The binder covered a patch of strands and loops on a cyclic nucleotide-binding domain-containing protein from unclassified Bernardetia, where nonpolar side chains lie among charged, mostly acidic ones.

Target sequence: MWNPFARKYSSQDKKLMDFLRKMLIFSCLTDEELMVFLPNLYLRNYSKDEIVFFRNDPSQALYMVKSGQIRLDLDVGERFEELGKVTKGEFFGENCLVQGTHRLYNAICCDAVTELYILPLANILEIFEEYPRIKSKIYEMMSQNQQEYIQNIFNAYRDSFGIFELSHSYFKGENKNNHIIE

Starting binder, a 66-residue minibinder: MEDLSKLVKSERHYQFYRHLKYLAKRNKDASPEDKYELLESMKNLYKDLPEEEAEALVEYVLEEFQ

Predicted complex (target, then binder):
């Protein structure tokens, strides 16, 4: 563990803090707050077709892509529906921050090599216990991130099926779907 | 086909089985030869499993998704 009383920012620390700050979930943190996370990041290489986690696995870590690509998908009957790809400077698996959750999707390495920074949930919870202000900021940003994810799902669903264009895409009063409500 | 419960002897075996099943299902339209090559190559990620036991799981999944 890094000594939290060492206040110097090395060139590498600055680079990693800049990498983290560009992610929405870390975007509100100060330099000092970001430094608390740095010694808790673990770098691991994944090879093509290697599984990071399966849907319904216990959610135990947050992942950030240093290089390469991760495919997120869902097992729907006998098919897989791709939710999207996570690339350099993006994160996934943040639902670990909601206690007792399981993975919402499968995550698999697409490239010959993908490098992931891993932030174990146990380490995050220790940080939150010591730094309640970091906890508050991260959960606020997590809420915004989840809203963006929900919007993207609705847009993709509408574009694929068309049924959200009129009645379903407008949840005004939650009763606007003519086929369901009327 | 052997009983899956006899092949899955540990949590690690179960992880490997899930991985193989995922890949087989995702590649269901691939040729039998391509599926075999893919699933065999995944043994490299599970070298902590005895070779015979890992191979049995590969064969089981290939048969399951024939």
């Amino acid at each position: 563990m890094w000594n939290p009383f060492a206040r110097k920012y090395s060139s590498q620390d600055k680079k990693l803090m800049d990498f983290l700050r560009k992610m929405l979930i870390f975007s509100c943190l100060t330099d000092e707050e970001l430094m608390v996370f740095l010694p808790n990041l673990y770098l691991r290489n994944y090879s093509k077709d290697e599984i990071v986690f399966f849907r319904n696995d216990p959610s135990q870590a947050l992942y950030m892509v240093k290089s390469g690509q991760i495919r997120l998908d869902l097992d729907v009957g006998e098919r897989f529906e791709e939710l999207g790809k996570v690339t350099k400077g993006e994160f996934f698996g943040e639902n670990c921050l909601v206690q007792g959750t399981h993975r919402l999707y499968n995550a698999i390495c697409c490239d010959a090599v993908t490098e992931l920074y891993i932030l174990p949930l146990a380490n995050i919870l220790e940080i939150f216990e010591e730094y309640p202000r970091i906890k508050s900021k991260i959960y606020e940003m997590m809420s915004q991130n989840q809203q963006e994810y929900i919007q993207n799902i609705f847009n993709a669903y509408r574009d694929s099926f068309g049924i959200f264009e009129l009645s379903h895409s407008y949840f005004k009063g939650e009763n606007k779907n003519n086929h369901i409500i009327e | 086909m052997e009983d899956l419960s006899k092949l899955v002897k540990s949590e690690r075996h179960y992880q490997f089985y899930r991985h193989l099943k995922y890949l087989a299902k995702r590649n269901k339209d691939a040729s039998p030869e391509d599926k075999y090559e893919l699933l065999e190559s995944m043994k490299n990620l599970y070298k902590d499993l005895p070779e015979e036991e890992a191979e049995a799981l590969v064969e089981y999944v290939l048969e399951e998704f024939q």

All structures and changes in binding described here were computed, and none was measured. Mutations always refer to the binder.

Round 1 tried R18H+Y22V+L23E+L45E. In the first helix, R18 lay against the target's F54 and formed a salt bridge with its D57. Y22 nestled among target residues I51, F54, F80, N106 and I108 and hydrogen-bonded to D73. L23 touched the target's D49, and L45, in the second helix, its E50. Predicted affinity fell sharply, and the model could not place the binder reliably. Lost ring packing, a lost salt bridge and acids set beside acids could all have contributed.

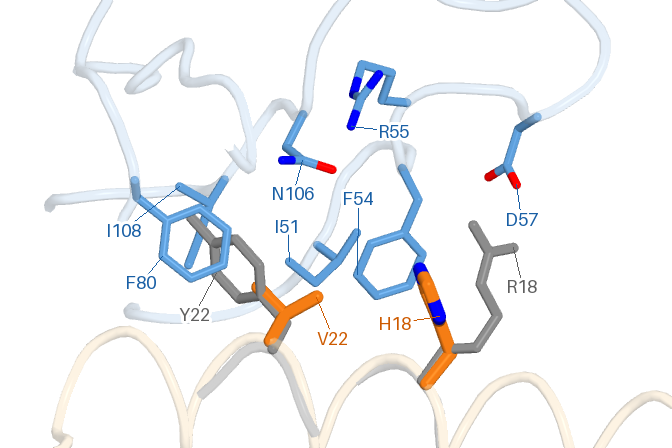
Y22V and R18H overlaid on the earlier pose near target I51, F54, D57 and F80, with old side chains gray, new ones orange and target residues blue. These views use one predicted model apiece and draw its polar contacts as dashes; a bond that most other predictions lack is treated as absent in the text.

Round 2 was H19V+K25Q+K28D+L45N. H19 hydrogen-bonded to the target's D49 backbone and touched E50 and I51. K25 bonded to the target's G77 backbone and rested on E78 and F80, loop residue K28 grazed its E78 and R79, and L45 met its E50. The variant ranked far lower, with no dependable binding geometry. Removing two positive charges and adding a negative one may have suited this acidic surface poorly.

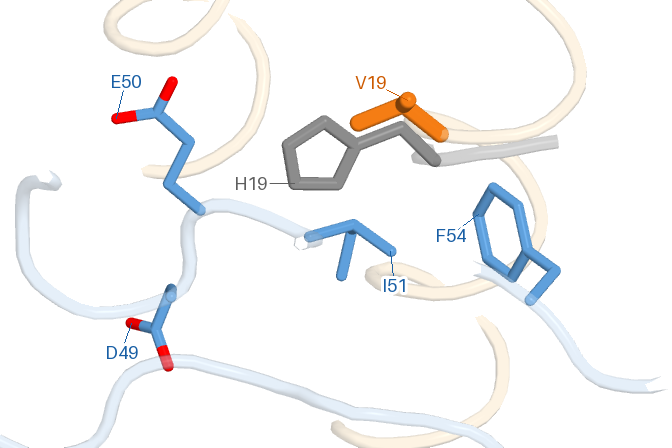
H19V beside target D49, E50, I51 and F54.

Round 3 combined R18M+H19Y, replacing the partners of the target's D57 and D49 backbone. By the model, it was much less likely to bind, and its placement was uncertain. Methionine cannot form a salt bridge and tyrosine might crowd position 19, but the two effects could not be separated.

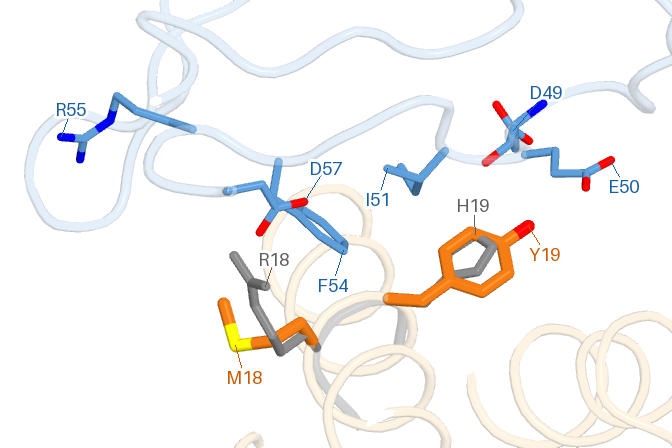
H19Y and R18M near target D49, I51, F54 and D57.

Round 4 tested Q15F, at a first-helix glutamine that only brushed the target's F54. This design was predicted to bind better and became the running best. The new ring settled against the target's I51 and F54, probably covering nonpolar surface that glutamine had left exposed.

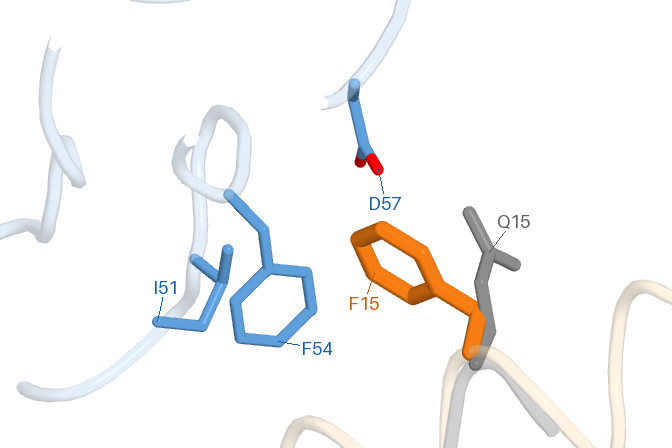
Q15F beside target I51, F54 and D57.

Round 5 added R18H+L45Y to that design, changing the arginine on the target's F54 and D57 and the leucine on its E50. Predicted binding was far worse, and no reliable complex emerged. Histidine is shorter than arginine and mostly neutral, so it probably could not keep the salt bridge, though the bulky tyrosine may also have hurt.

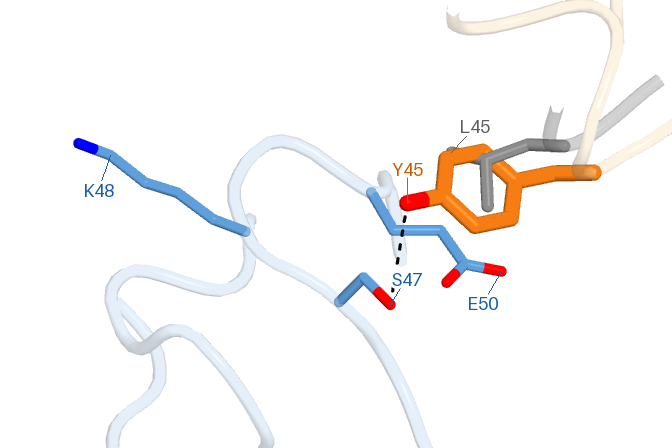
L45Y near target S47, K48 and E50.

Round 6 brought F15Y+L23I, where F15 sat on the target's I51 and F54 and L23 on its D49. The pair ranked lower. Both new residues kept those contacts, Y15 added a hydrogen bond to the target's D57, and binder H19 reached the target's F54. The contacts did not explain the decline.

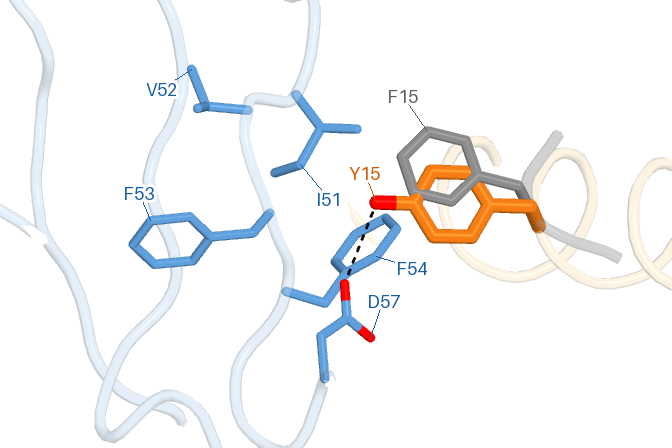
F15Y with target I51, F54 and D57.

Round 7 made the single mutation R18Q, at the arginine spanning the target's F54 and D57. Predicted affinity decreased steeply, and the model no longer settled on a pose. Glutamine can hydrogen-bond but lacks arginine's charge and reach, so the salt bridge was probably a key anchor. Losing R18 could by itself have accounted for rounds 1, 3 and 5.

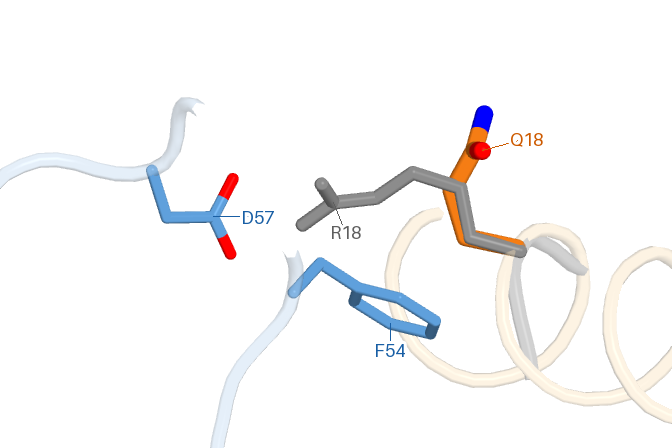
R18Q overlaid on the earlier pose, beside target F54 and D57.

Round 8 reversed a charge with R26E. This first-helix arginine leaned on the target's F80 and R71, despite sharing the latter's positive charge. The variant was predicted to bind far worse. E26 kept the F80 contact and formed a salt bridge with R71, which also gained a hydrogen bond from binder Y22. However, E26 sat close to the target's D49, and the new repulsion may have outweighed those gains.

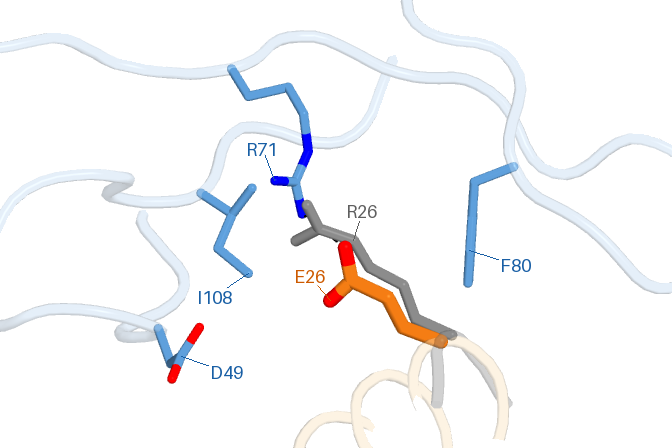
R26E among target D49, R71, F80 and I108.

In round 9, L45R replaced the leucine resting on the target's E50. It ranked much lower. R45 formed a salt bridge with E50, while binder M42 lost its contact with the target's D49. Perhaps the long side chain disturbed the seating of the second helix, which an exposed ion pair could not repay.

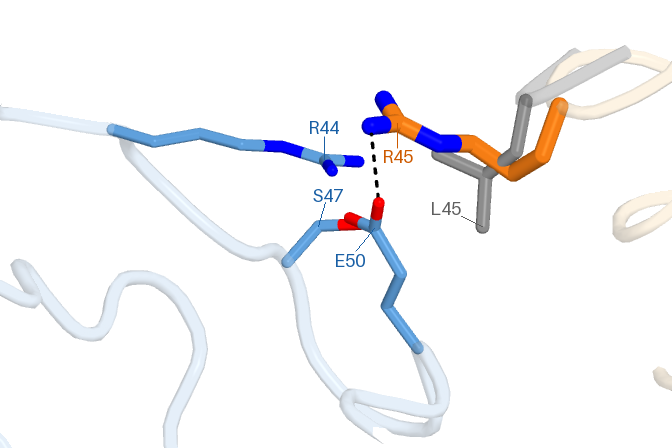
L45R near target R44, S47 and E50.

Round 10 tried F15L+Y22F+K25Y+R26G. On the target, F15 covered I51 and F54, Y22 bonded to D73, K25 bonded to the G77 backbone, and R26 lay on R71 and F80. The model judged binding far less likely and gave no trustworthy arrangement. Phenylalanine lacks the hydroxyl for the D73 bond and glycine tends to destabilize helices, but no single cause was isolated.

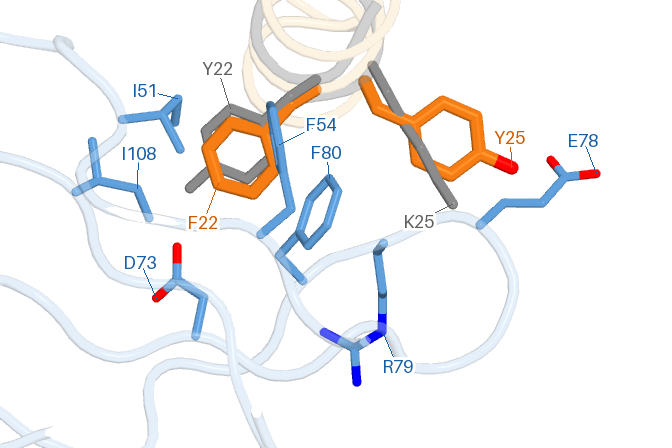
Y22F and K25Y near target I51, D73, E78 and F80.

Round 11 paired H19S+R26Y. H19 had bonded to the target's D49 backbone, and R26 had touched its R71 and F80. Predicted affinity increased, making this the running best. S19 only skimmed the target's I51 and F54, while Y26 lay against R71 and F80. Binder Y22 gained a hydrogen bond to the target's R71, K28 gained one to its E78 backbone, and L45 reached its S47. A neutral ring plausibly fitted between the target's R71 and D49 better than either charge, although serine may have shared the credit.

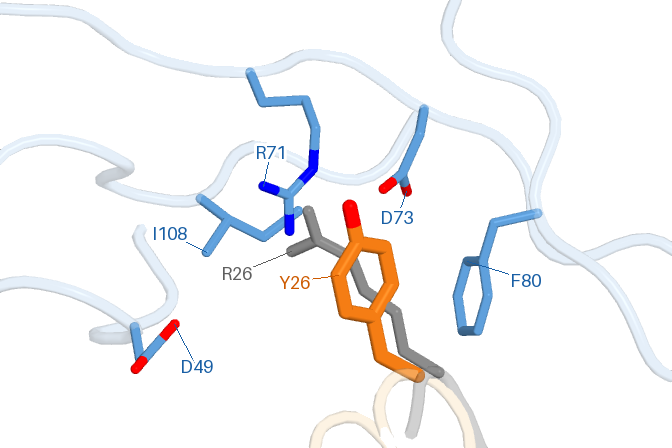
R26Y among target D49, R71, D73 and F80.

Round 12 tested F15R, exchanging the ring on the target's I51 and F54. The design was predicted to bind worse. R15 hydrogen-bonded to the target's backbone at I51 and V52, but the ring's packing was gone, and binder Y22 lost touch with the target's F54. Nonpolar coverage seemed worth more here than polar bonds.

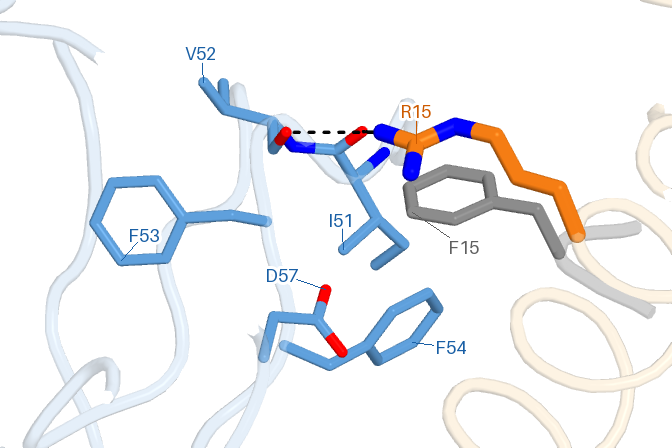
F15R beside target I51, V52, F53, F54 and D57.

Round 13 was F15M+R18I+Y22K+L45Y. The first three original residues all touched the target's F54, with R18 also bonded to its D57 and Y22 to its R71 and D73. L45 met the target's S47 and E50. The variant ranked far lower and could not be positioned with confidence, probably because two rings and the salt bridge disappeared together.

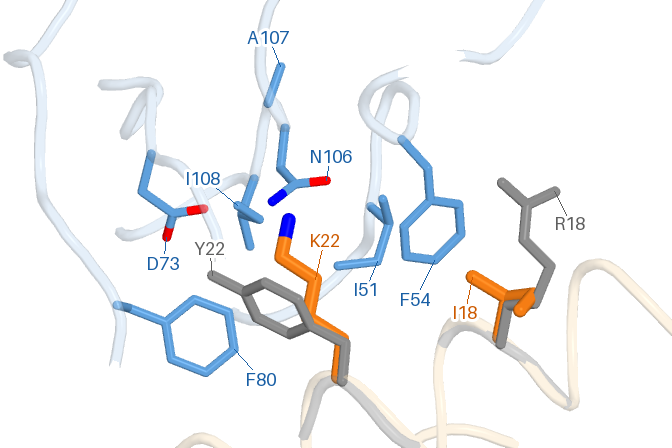
Y22K and R18I overlaid on the earlier pose, near target I51, F54, D73 and F80.

Round 14 introduced K25R+M42Q+L45A+E52D. K25 contacted the target's G77, E78 and F80, M42 its D49, and L45 its S47 and E50. E52, in the third helix, made no lasting contact. Binding was more likely by the model, and this became the running best.

R25 kept the G77 and F80 contacts and added a salt bridge to the target's D75. Q42 stayed on the target's D49 and bonded to its K48 backbone, A45 still touched its E50, and D52 remained off the interface. Binder L38 gained contact with the target's D49, while K28 lost its backbone bond. Arginine's reach and a closer-seated second helix were plausible explanations, but neither was tested alone.

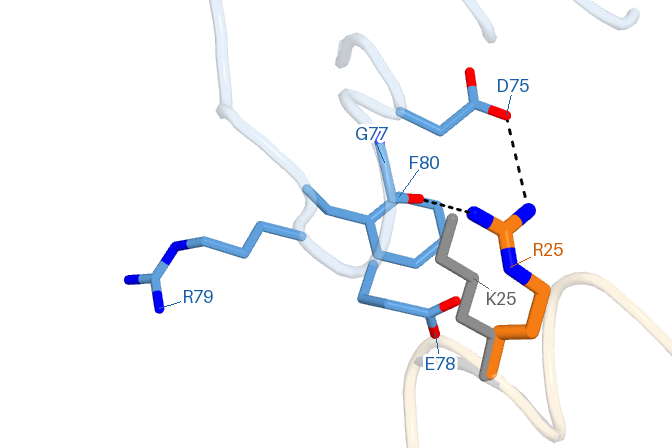
K25R beside target D75, G77, E78 and F80.

Round 15 applied R18N+Y26F+Q42I+A45L. On the target, R18 held F54 and D57, Y26 covered R71 and F80, Q42 met K48 and D49, and A45 touched E50. Predicted affinity dropped greatly, leaving the pose unresolved. Given round 7, losing R18 could have been enough, so little was learned about the other mutations.

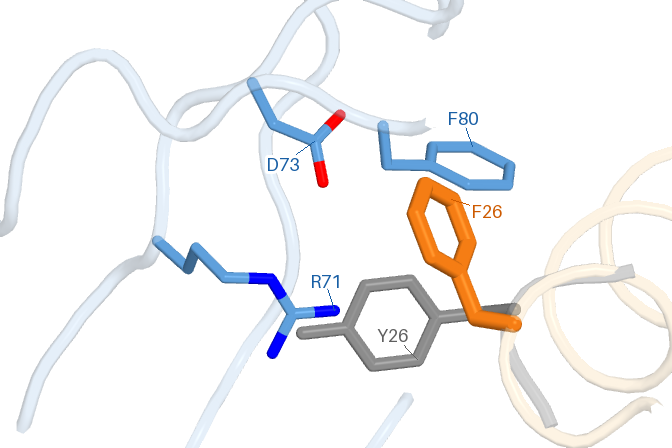
Y26F overlaid on the earlier pose, near target R71, D73 and F80.

Round 16 tried Y36R+E59D, in the second and third helices, where neither residue touched the target consistently. It ranked about the same, and the running best was retained. The new side chains also stayed clear of the target, which probably explained the indifference.

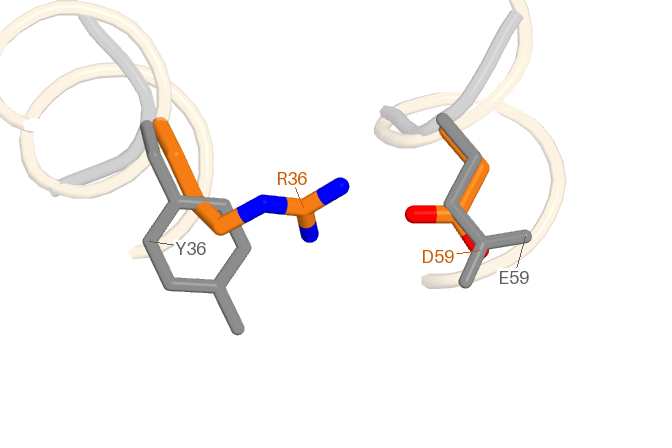
Y36R and E59D, with no target residue close enough to be drawn.

The overall best was the round 14 design, carrying Q15F+H19S+K25R+R26Y+M42Q+L45A+E52D. It ranked far higher than the start and had a confidently predicted interface.

Final binder: MEDLSKLVKSERHYFFYRSLKYLARYNKDASPEDKYELLESQKNAYKDLPEDEAEALVEYVLEEFQ

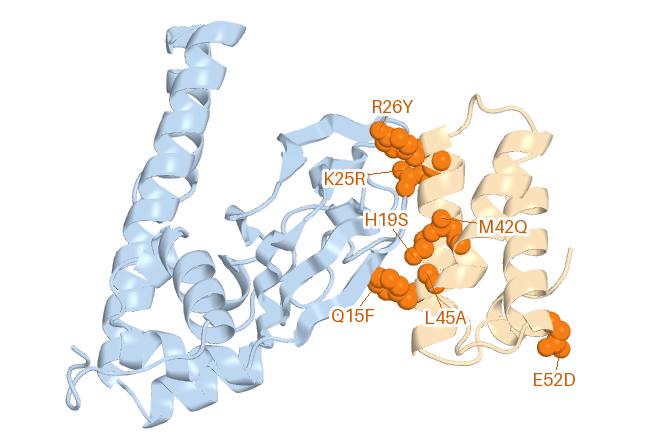
The final complex, with the target pale blue, the binder pale orange and the side chains that differ from the start as orange spheres.

For this target, the predictions favored an interface carried by the binder's first helix. The clearest preferences were phenylalanine at 15, over the target's I51, F53 and F54, and arginine at 18, paired with its D57. Tyrosine at 22 made broad nonpolar contacts and bonded to the target's R71 and D73, although it was never mutated alone. Combined mutations supported a small residue at 19, arginine at 25 for the target's D75, and tyrosine at 26 against its R71 and F80. On the second helix, they supported glutamine at 42 and alanine at 45 along the target's K48 to E50 loop.

The predictions argued against replacing R18, or putting arginine at 15, glutamate at 26 or arginine at 45. Each of those three substitutions made new polar bonds yet ranked lower, so a promising ion pair or hydrogen bond had to be weighed against nearby charges and the packing it displaced.